# Reading a minibinder's interface with a Microbulbifer ATPase

The starting design is an 89-residue minibinder that lays its β-strands and nearby loops against helices of an ATPase from Microbulbifer. The target sequence may be a single domain of that protein.

Target: MRTETLQDIIARTRNFHQQLQQRLKESGDASGDTRAALLLDYLCQFEQSLAELVTAIERGADGAALNTWCYEYLNKHPIDHLDADEVLPADAGPDRIMEMVMAYHNEVIGLYRFLHRRMETESSRELMANLKTLEEQQAMQMMQAANRLQDA

Starting design: QILTPEQQKEIKEVLKKVIKKLRELGIIKKPEYINYFNTQVLISGYNINFINKKDGIFTFYLTERKKGKVTYYQLKYNSKTDKLEVKKL

In silico complex, binder last:
Amino acid sequence: MRTETLQDIIARTRNFHQQLQQRLKESGDASGDTRAALLLDYLCQFEQSLAELVTAIERGADGAALNTWCYEYLNKHPIDHLDADEVLPADAGPDRIMEMVMAYHNEVIGLYRFLHRRMETESSRELMANLKTLEEQQAMQMMQAANRLQDA
Amino acid sequence: QILTPEQQKEIKEVLKKVIKKLRELGIIKKPEYINYFNTQVLISGYNINFINKKDGIFTFYLTERKKGKVTYYQLKYNSKTDKLEVKKL
Repeated sequence: MRTETLQDIIARTRNFHQQLQQRLKESGDASGDTRAALLLDYLCQFEQSLAELVTAIERGADGAALNTWCYEYLNKHPIDHLDADEVLPADAGPDRIMEMVMAYHNEVIGLYRFLHRRMETESSRELMANLKTLEEQQAMQMMQAANRLQDA
Repeated sequence: QILTPEQQKEIKEVLKKVIKKLRELGIIKKPEYINYFNTQVLISGYNINFINKKDGIFTFYLTERKKGKVTYYQLKYNSKTDKLEVKKL
């Protein structure tokens, strides 16, 4: 799929959260470690909710913002790394799982931050800022909740 | 940009007002539990998230999951007038 507009970016990141959700489910189903399985189940549900929130922001966004061209900016910040095709190792412990998941979220946050700085209209800047804020707050919430699960 | 503890406290207080108004409008029902976590509220089948504050207007998104279907709302609370605008998306 070719990424040309901000709406395409949003669809790409929503798909990424859905892919990550599926990978987390597969790893959780394969895990023999009870604590890792609980963490993976939590992260799976979290990614599902995040994809839904991204959809909400998209539906509330101004059409002019969604149609804003962004292709040239992506040459300087490639999004090919927003692909959850990498299989999470079935034998990964909780710390490794969190490290990998947080790295992916930081990539998404970085993309929105980069685009926010390049947008020329107030509506396109606001859209990117809203998505960036969502991802930042959700990543923080996810890490805090995951830490509580591991301490239990 | 990460919200400060003071900003999070302000948003939490606004969320309490928003939830009360949503109940008065019949959009959400009386919850058994309300879980405030940072700038998010989780109620059975509902998820309310803060997005931004601009000119005294707080914008939230509400997702409602019922029987596998998700309904989306944009919520705008005006702190100067104490009015909530609800837009189904």

The binder's Y61, Y72 and L89 gather around the target's A56, and its I51 lies against the target's I57, N130 and L134. The binder's R65 and K54 form salt bridges with the target's E52 and E122, respectively. Its loops meet a glutamine-rich stretch of the target that includes Q137, Q141 and Q144.

All structures and binding changes here are computed by a model, and none was measured in the lab. Each trial makes substitutions in the binder and is compared with the reference, the best design up to that point.

## The loops facing target Q137

Trial 1. What does N38→Y do in a binder loop?

Prediction: Binding is essentially unchanged, and the starting design remains the reference. The asparagine hydrogen-bonds to target Q144, whereas the tyrosine rests against target Q137 and M140. Binder T39 also gains a hydrogen bond to Q137. The new contacts appear to be an even trade for the old.

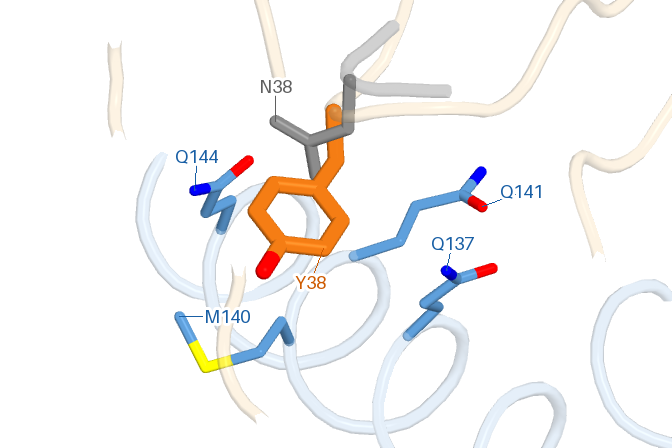
N38→Y near target Q137, M140, Q141 and Q144, with the old side chain gray, the new one orange and target residues blue. The close-ups each come from a single predicted structure, whose polar contacts are dashed; some don't hold up in repeat predictions, and the text doesn't count them.

Trial 2. How does L3→Y, near the binder's N-terminus, compare?

Prediction: The variant is expected to be a stronger binder and becomes the reference. Both side chains lie against target Q137. Binder I2 now settles onto target E136 and Q137, and binder T39 hydrogen-bonds to Q137, although binder I51 loses target I57. The larger ring may help seat the N-terminal loop on the helix.

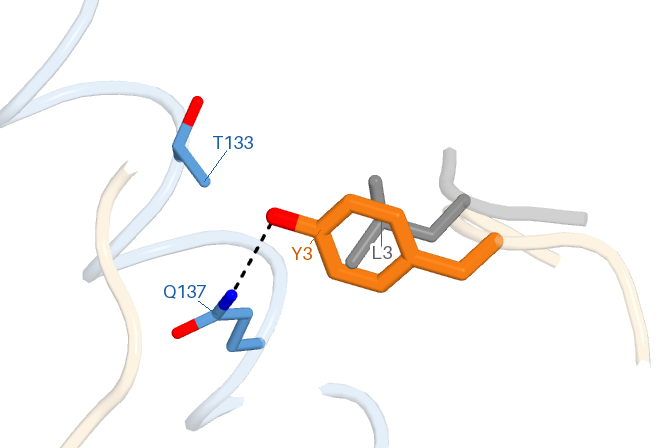
L3→Y beside target T133 and Q137.

Trial 3. What follows from Y3→Q + F50→L + Y72→V?

Prediction: The design ranks about level with the reference and is not kept. Binder Q3 has no lasting hold on the target, and neighboring I2 lets go too. Binder V72 keeps target E52 and A56 but lacks the tyrosine's reach to T55 and R59. The pose shifts, bringing hydrogen bonds from the binder's L50 backbone, N47 and N52 to target Q137, Q141 and E126, respectively. Gains may offset losses, but the three effects cannot be separated.

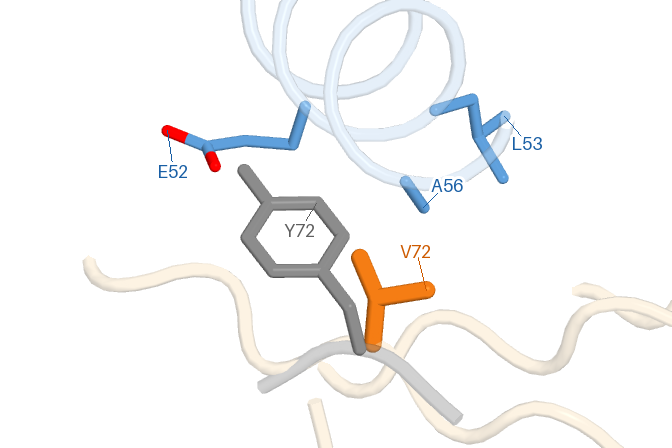
Y72→V with target E52, L53 and A56, the old binder laid onto the new pose.

## The helix carrying target E52 and A56

Trial 4. What happens with L89→M at the binder's C-terminus?

Prediction: This variant is far less likely to bind, by the model, and is dropped. Leucine fits against target A56, R59 and G60, but with methionine the model finds no reliable placement for the binder. Both residues are hydrophobic, so leucine's branched, less flexible shape may be what suits this patch.

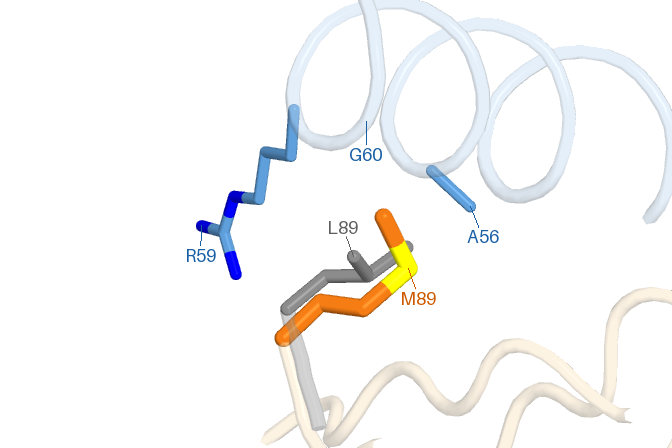
L89→M next to target A56, R59 and G60.

Trial 5. What is the effect of Y61→F in the binder's third strand?

Prediction: It ranks far lower, so Y61 stays. Phenylalanine covers target A56 and I57 just as tyrosine does. Elsewhere, binder T63 loses target E52, and binder R65 loses target Q48. Only a hydroxyl has been removed, and it shows no hydrogen bond to the target, so the contacts do not readily explain so large a drop.

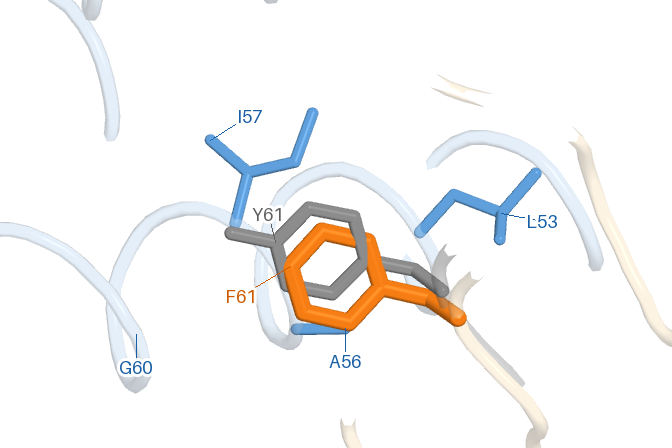
Y61→F among target L53, A56, I57 and G60.

Trial 6. How does the design respond to R65→N?

Prediction: Binding holds about steady, and the reference keeps R65. Arginine forms a salt bridge with target E52 and a hydrogen bond with target Q48. Asparagine gives up Q48 but hydrogen-bonds to E52, as binder T63 now does too. Neutral partners for this glutamate seem able to stand in for the charge.

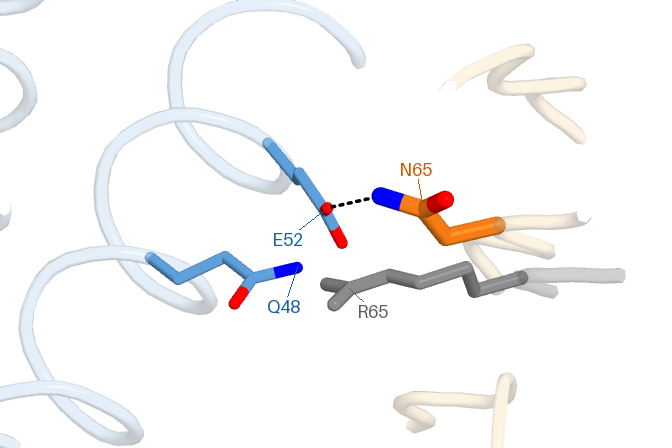
R65→N with target Q48 and E52.

Trial 7. Where does Y61→H rank?

Prediction: Far below the reference, which stays in place. Tyrosine's packing on target A56 and I57 gives way to a complex the model cannot settle with confidence. A smaller, more polar ring is plausibly a poor cover for these nonpolar side chains.

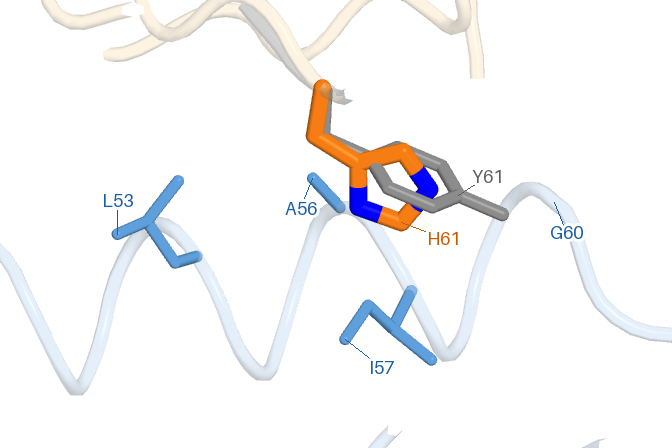
Y61→H near target L53, A56, I57 and G60, the variant laid onto the earlier design's pose.

## The binder's N-terminus and sheet

Trial 8. What does I2→L change?

Prediction: Binding is improved in the model, making this the new reference. Leucine touches the same target residues as isoleucine, E136 and Q137, while binder Y3 stops packing on Q137. Moving the branch point away from the backbone may ease the loop's fit, though the contacts alone do not explain the gain.

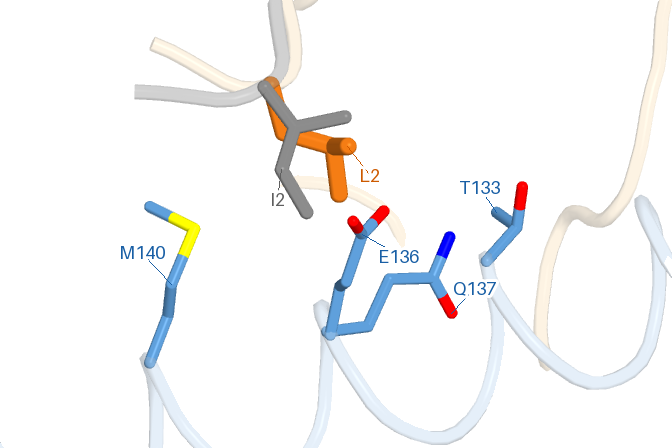
I2→L beside target T133, E136, Q137 and M140.

Trial 9. What comes of Y61→V?

Prediction: A much weaker binder is expected, and the substitution is discarded. No dependable pose emerges. Valine is hydrophobic and favors strands, but it is probably too short to replace the ring on target A56 and I57.

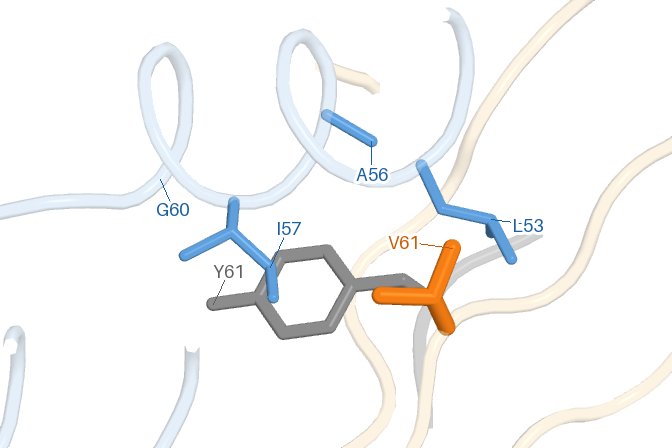
Y61→V with target L53, A56, I57 and G60.

Trial 10. How does R65→Q fare?

Prediction: It ranks lower and is not carried forward. Arginine lies along target Q48 and pairs with target E52, while glutamine only grazes them. A new hydrogen bond from binder N49 to target Q137 does not make up the difference. Since asparagine bonded to E52 and held level, losing that polar link is a likelier cause than losing the charge alone.

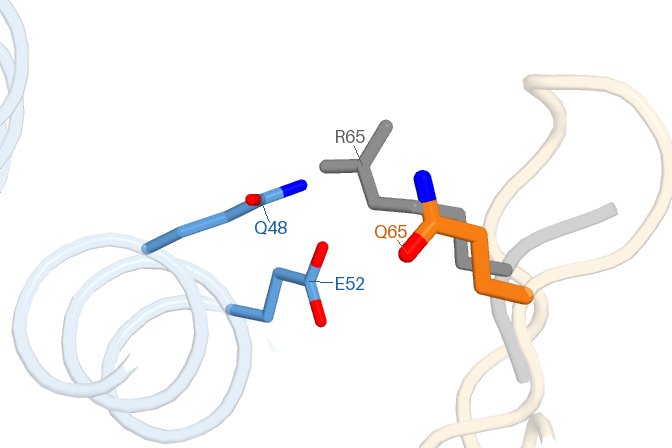
R65→Q near target Q48 and E52.

Trial 11. What does Q40→V do in the binder's first strand?

Prediction: The ranking hardly moves, and Q40 is retained. A hydrogen bond to target Q141 is replaced by nonpolar contact with the same residue. An exposed hydrogen bond competes with water, which may be why this one is replaceable.

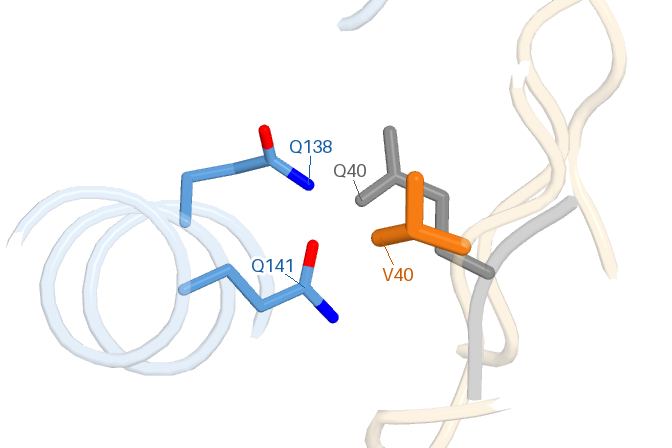
Q40→V alongside target Q138 and Q141.

Trial 12. What does the model make of Y61→W?

Prediction: Modelled binding is sharply reduced, and the reference stands. The binder again has no trustworthy pose, perhaps because the double ring is too bulky for tyrosine's place on target A56 and I57. With smaller, larger and nearly identical replacements all ranking far lower, the site appears to need tyrosine's particular combination of shape and hydroxyl.

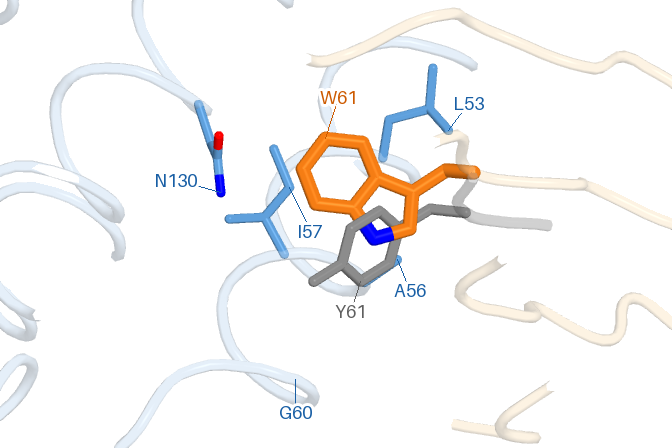
Y61→W among target L53, A56, I57, G60 and N130.

## Around target L53

Trial 13. What results from F37→N + F60→L + T63→L?

Prediction: The combination is more likely to bind, by the model, and all three substitutions enter the reference. In the binder, F37 only brushes target Q141, Q144 and R148, and N37 brushes just Q141. Binder position 60 makes no persistent target contact in either form. Binder L63 sits on target E52 and L53, as threonine did, but offers more nonpolar surface. That could help, though no substitution can be credited alone. The gain comes despite lost contacts, including the hydrogen bond from binder N52 to target N130.

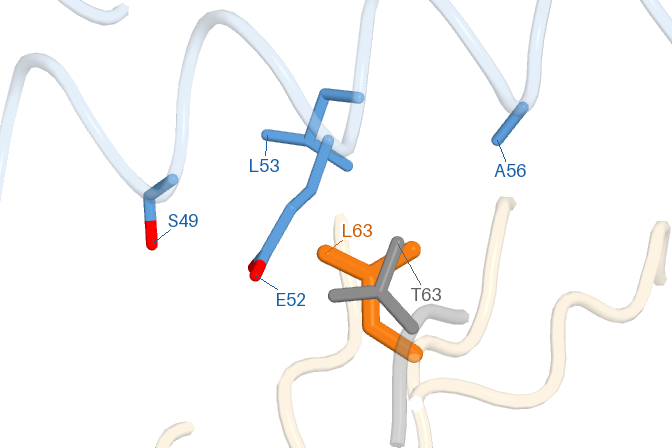
T63→L with target S49, E52, L53 and A56.

Trial 14. How does N47→L affect the design?

Prediction: It ranks higher and takes over as the reference. Asparagine's hydrogen bond to target S49 is exchanged for leucine's packing on target L53. Binder L2 also reaches target M140, and binder N49 and N52 hydrogen-bond to target Q137 and N130, respectively. Burying leucine against leucine is probably worth more here than the polar contact it replaces.

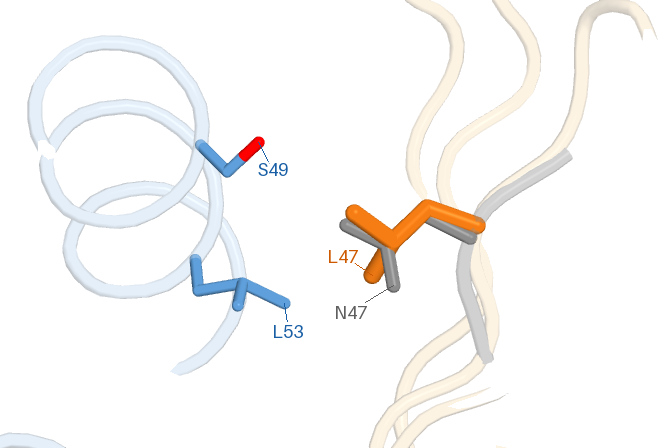
N47→L beside target S49 and L53.

Trial 15. What about Q74→Y in the binder's fourth strand?

Prediction: Binding is much the same, so the reference is unchanged. Glutamine only skims target G60, and tyrosine finds no consistent partner on the target. Binder I51 also loses target I57. Position 74 seems too peripheral for the added ring to contribute.

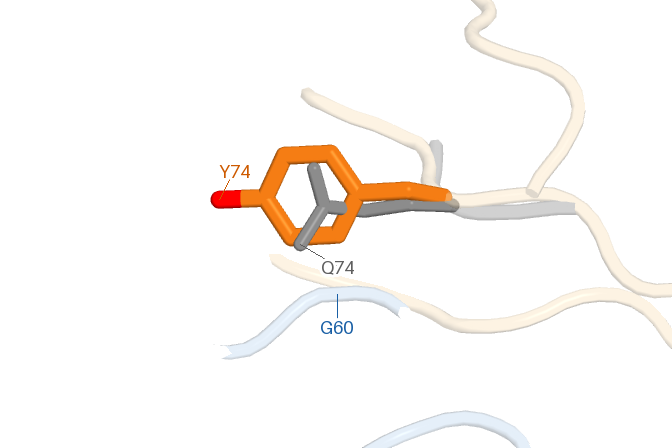
Q74→Y near target G60.

## The glutamine-rich helix and its neighbor

Trial 16. What is the result of Y3→A?

Prediction: The variant is expected to be a weaker binder, and Y3 stays. In this reference the tyrosine hydrogen-bonds to target Q137. Alanine cannot, and binder L2 loses Q137 as well, suggesting that the ring supports its neighbor. Glutamine here also lost contact in trial 3, where the accompanying substitutions and shifted pose may have hidden the cost.

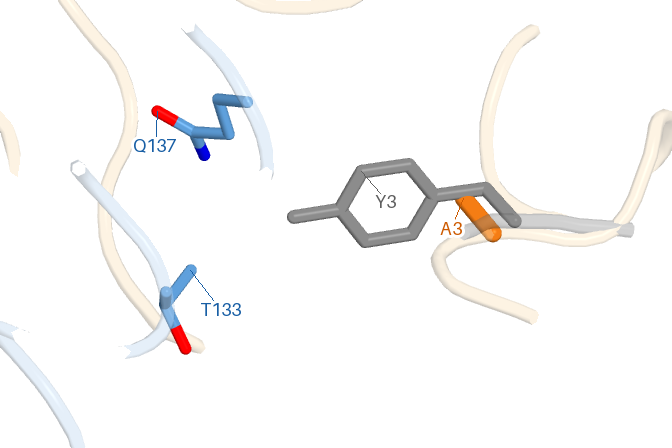
Y3→A with target T133 and Q137.

Trial 17. How does L47→Y compare with the reference?

Prediction: Binding is reduced in the model, and leucine is kept. Tyrosine still meets target L53, and adds packing on target S49 and a hydrogen bond to target Q138. Binder Q40 gains a hydrogen bond to target Q141, while binder N37 loses its own. The wider reach brings no benefit, possibly because the bulky ring fits less well between the helices.

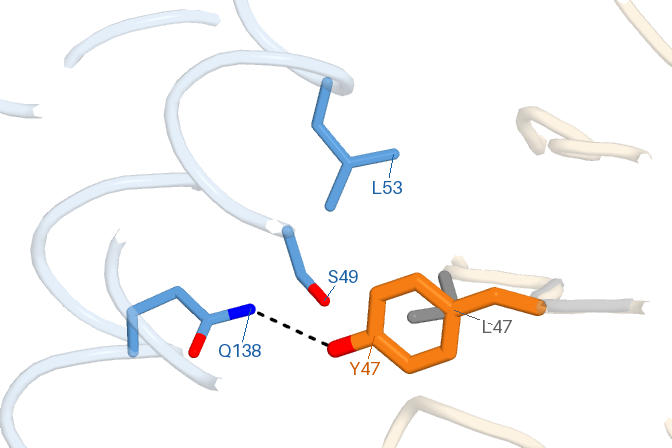
L47→Y among target S49, L53 and Q138.

Trial 18. What does N37→Y do in its binder loop?

Prediction: It ranks about the same and is not adopted. Asparagine now packs against target Q141 and hydrogen-bonds to it. Tyrosine keeps a hydrogen bond to Q141 through its backbone, which may explain why the side chain matters little.

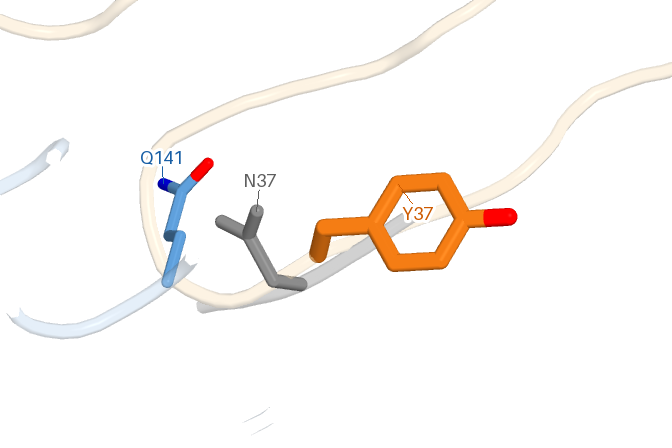
N37→Y next to target Q141.

## What the target asks of a binder

The best design overall comes from trial 14 and carries I2→L + L3→Y + F37→N + N47→L + F60→L + T63→L. It ranks far higher than the starting design, and its interface is predicted with confidence.

Final design: QLYTPEQQKEIKEVLKKVIKKLRELGIIKKPEYINYNNTQVLISGYLINFINKKDGIFTLYLLERKKGKVTYYQLKYNSKTDKLEVKKL

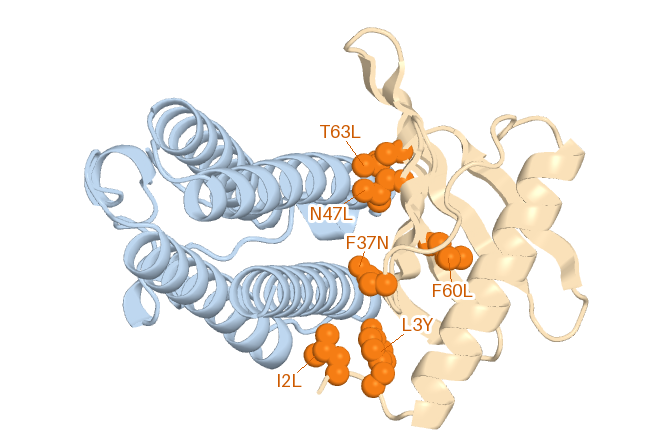
The whole final complex, with the target pale blue, the binder pale orange and side chains that differ from the start as orange spheres.

The predictions favor closely fitted cover for the target's nonpolar patch at L53, A56 and I57. On the binder, that means tyrosine at 61, leucine at 89 and leucine at 47. Binder L63 and Y72 also lie on this helix, although their individual worth is not isolated. Binder I51 spans target I57 and L134, and binder K54 pairs with target E122, but neither position was varied.

Along the target's E136, Q137 and M140, the model prefers leucine at binder position 2, with tyrosine beside it at 3. Target E52 appears to want a firm polar partner at binder position 65, which arginine or asparagine can supply. Binder positions 37, 38, 40 and 74 tolerate the single substitutions tried, with no predicted gain.

The predictions argue against replacing binder Y61, even with phenylalanine, and against methionine at 89, alanine at 3, glutamine at 65 or tyrosine at 47. They favor side chains whose shape suits the site over those that simply touch more of the target.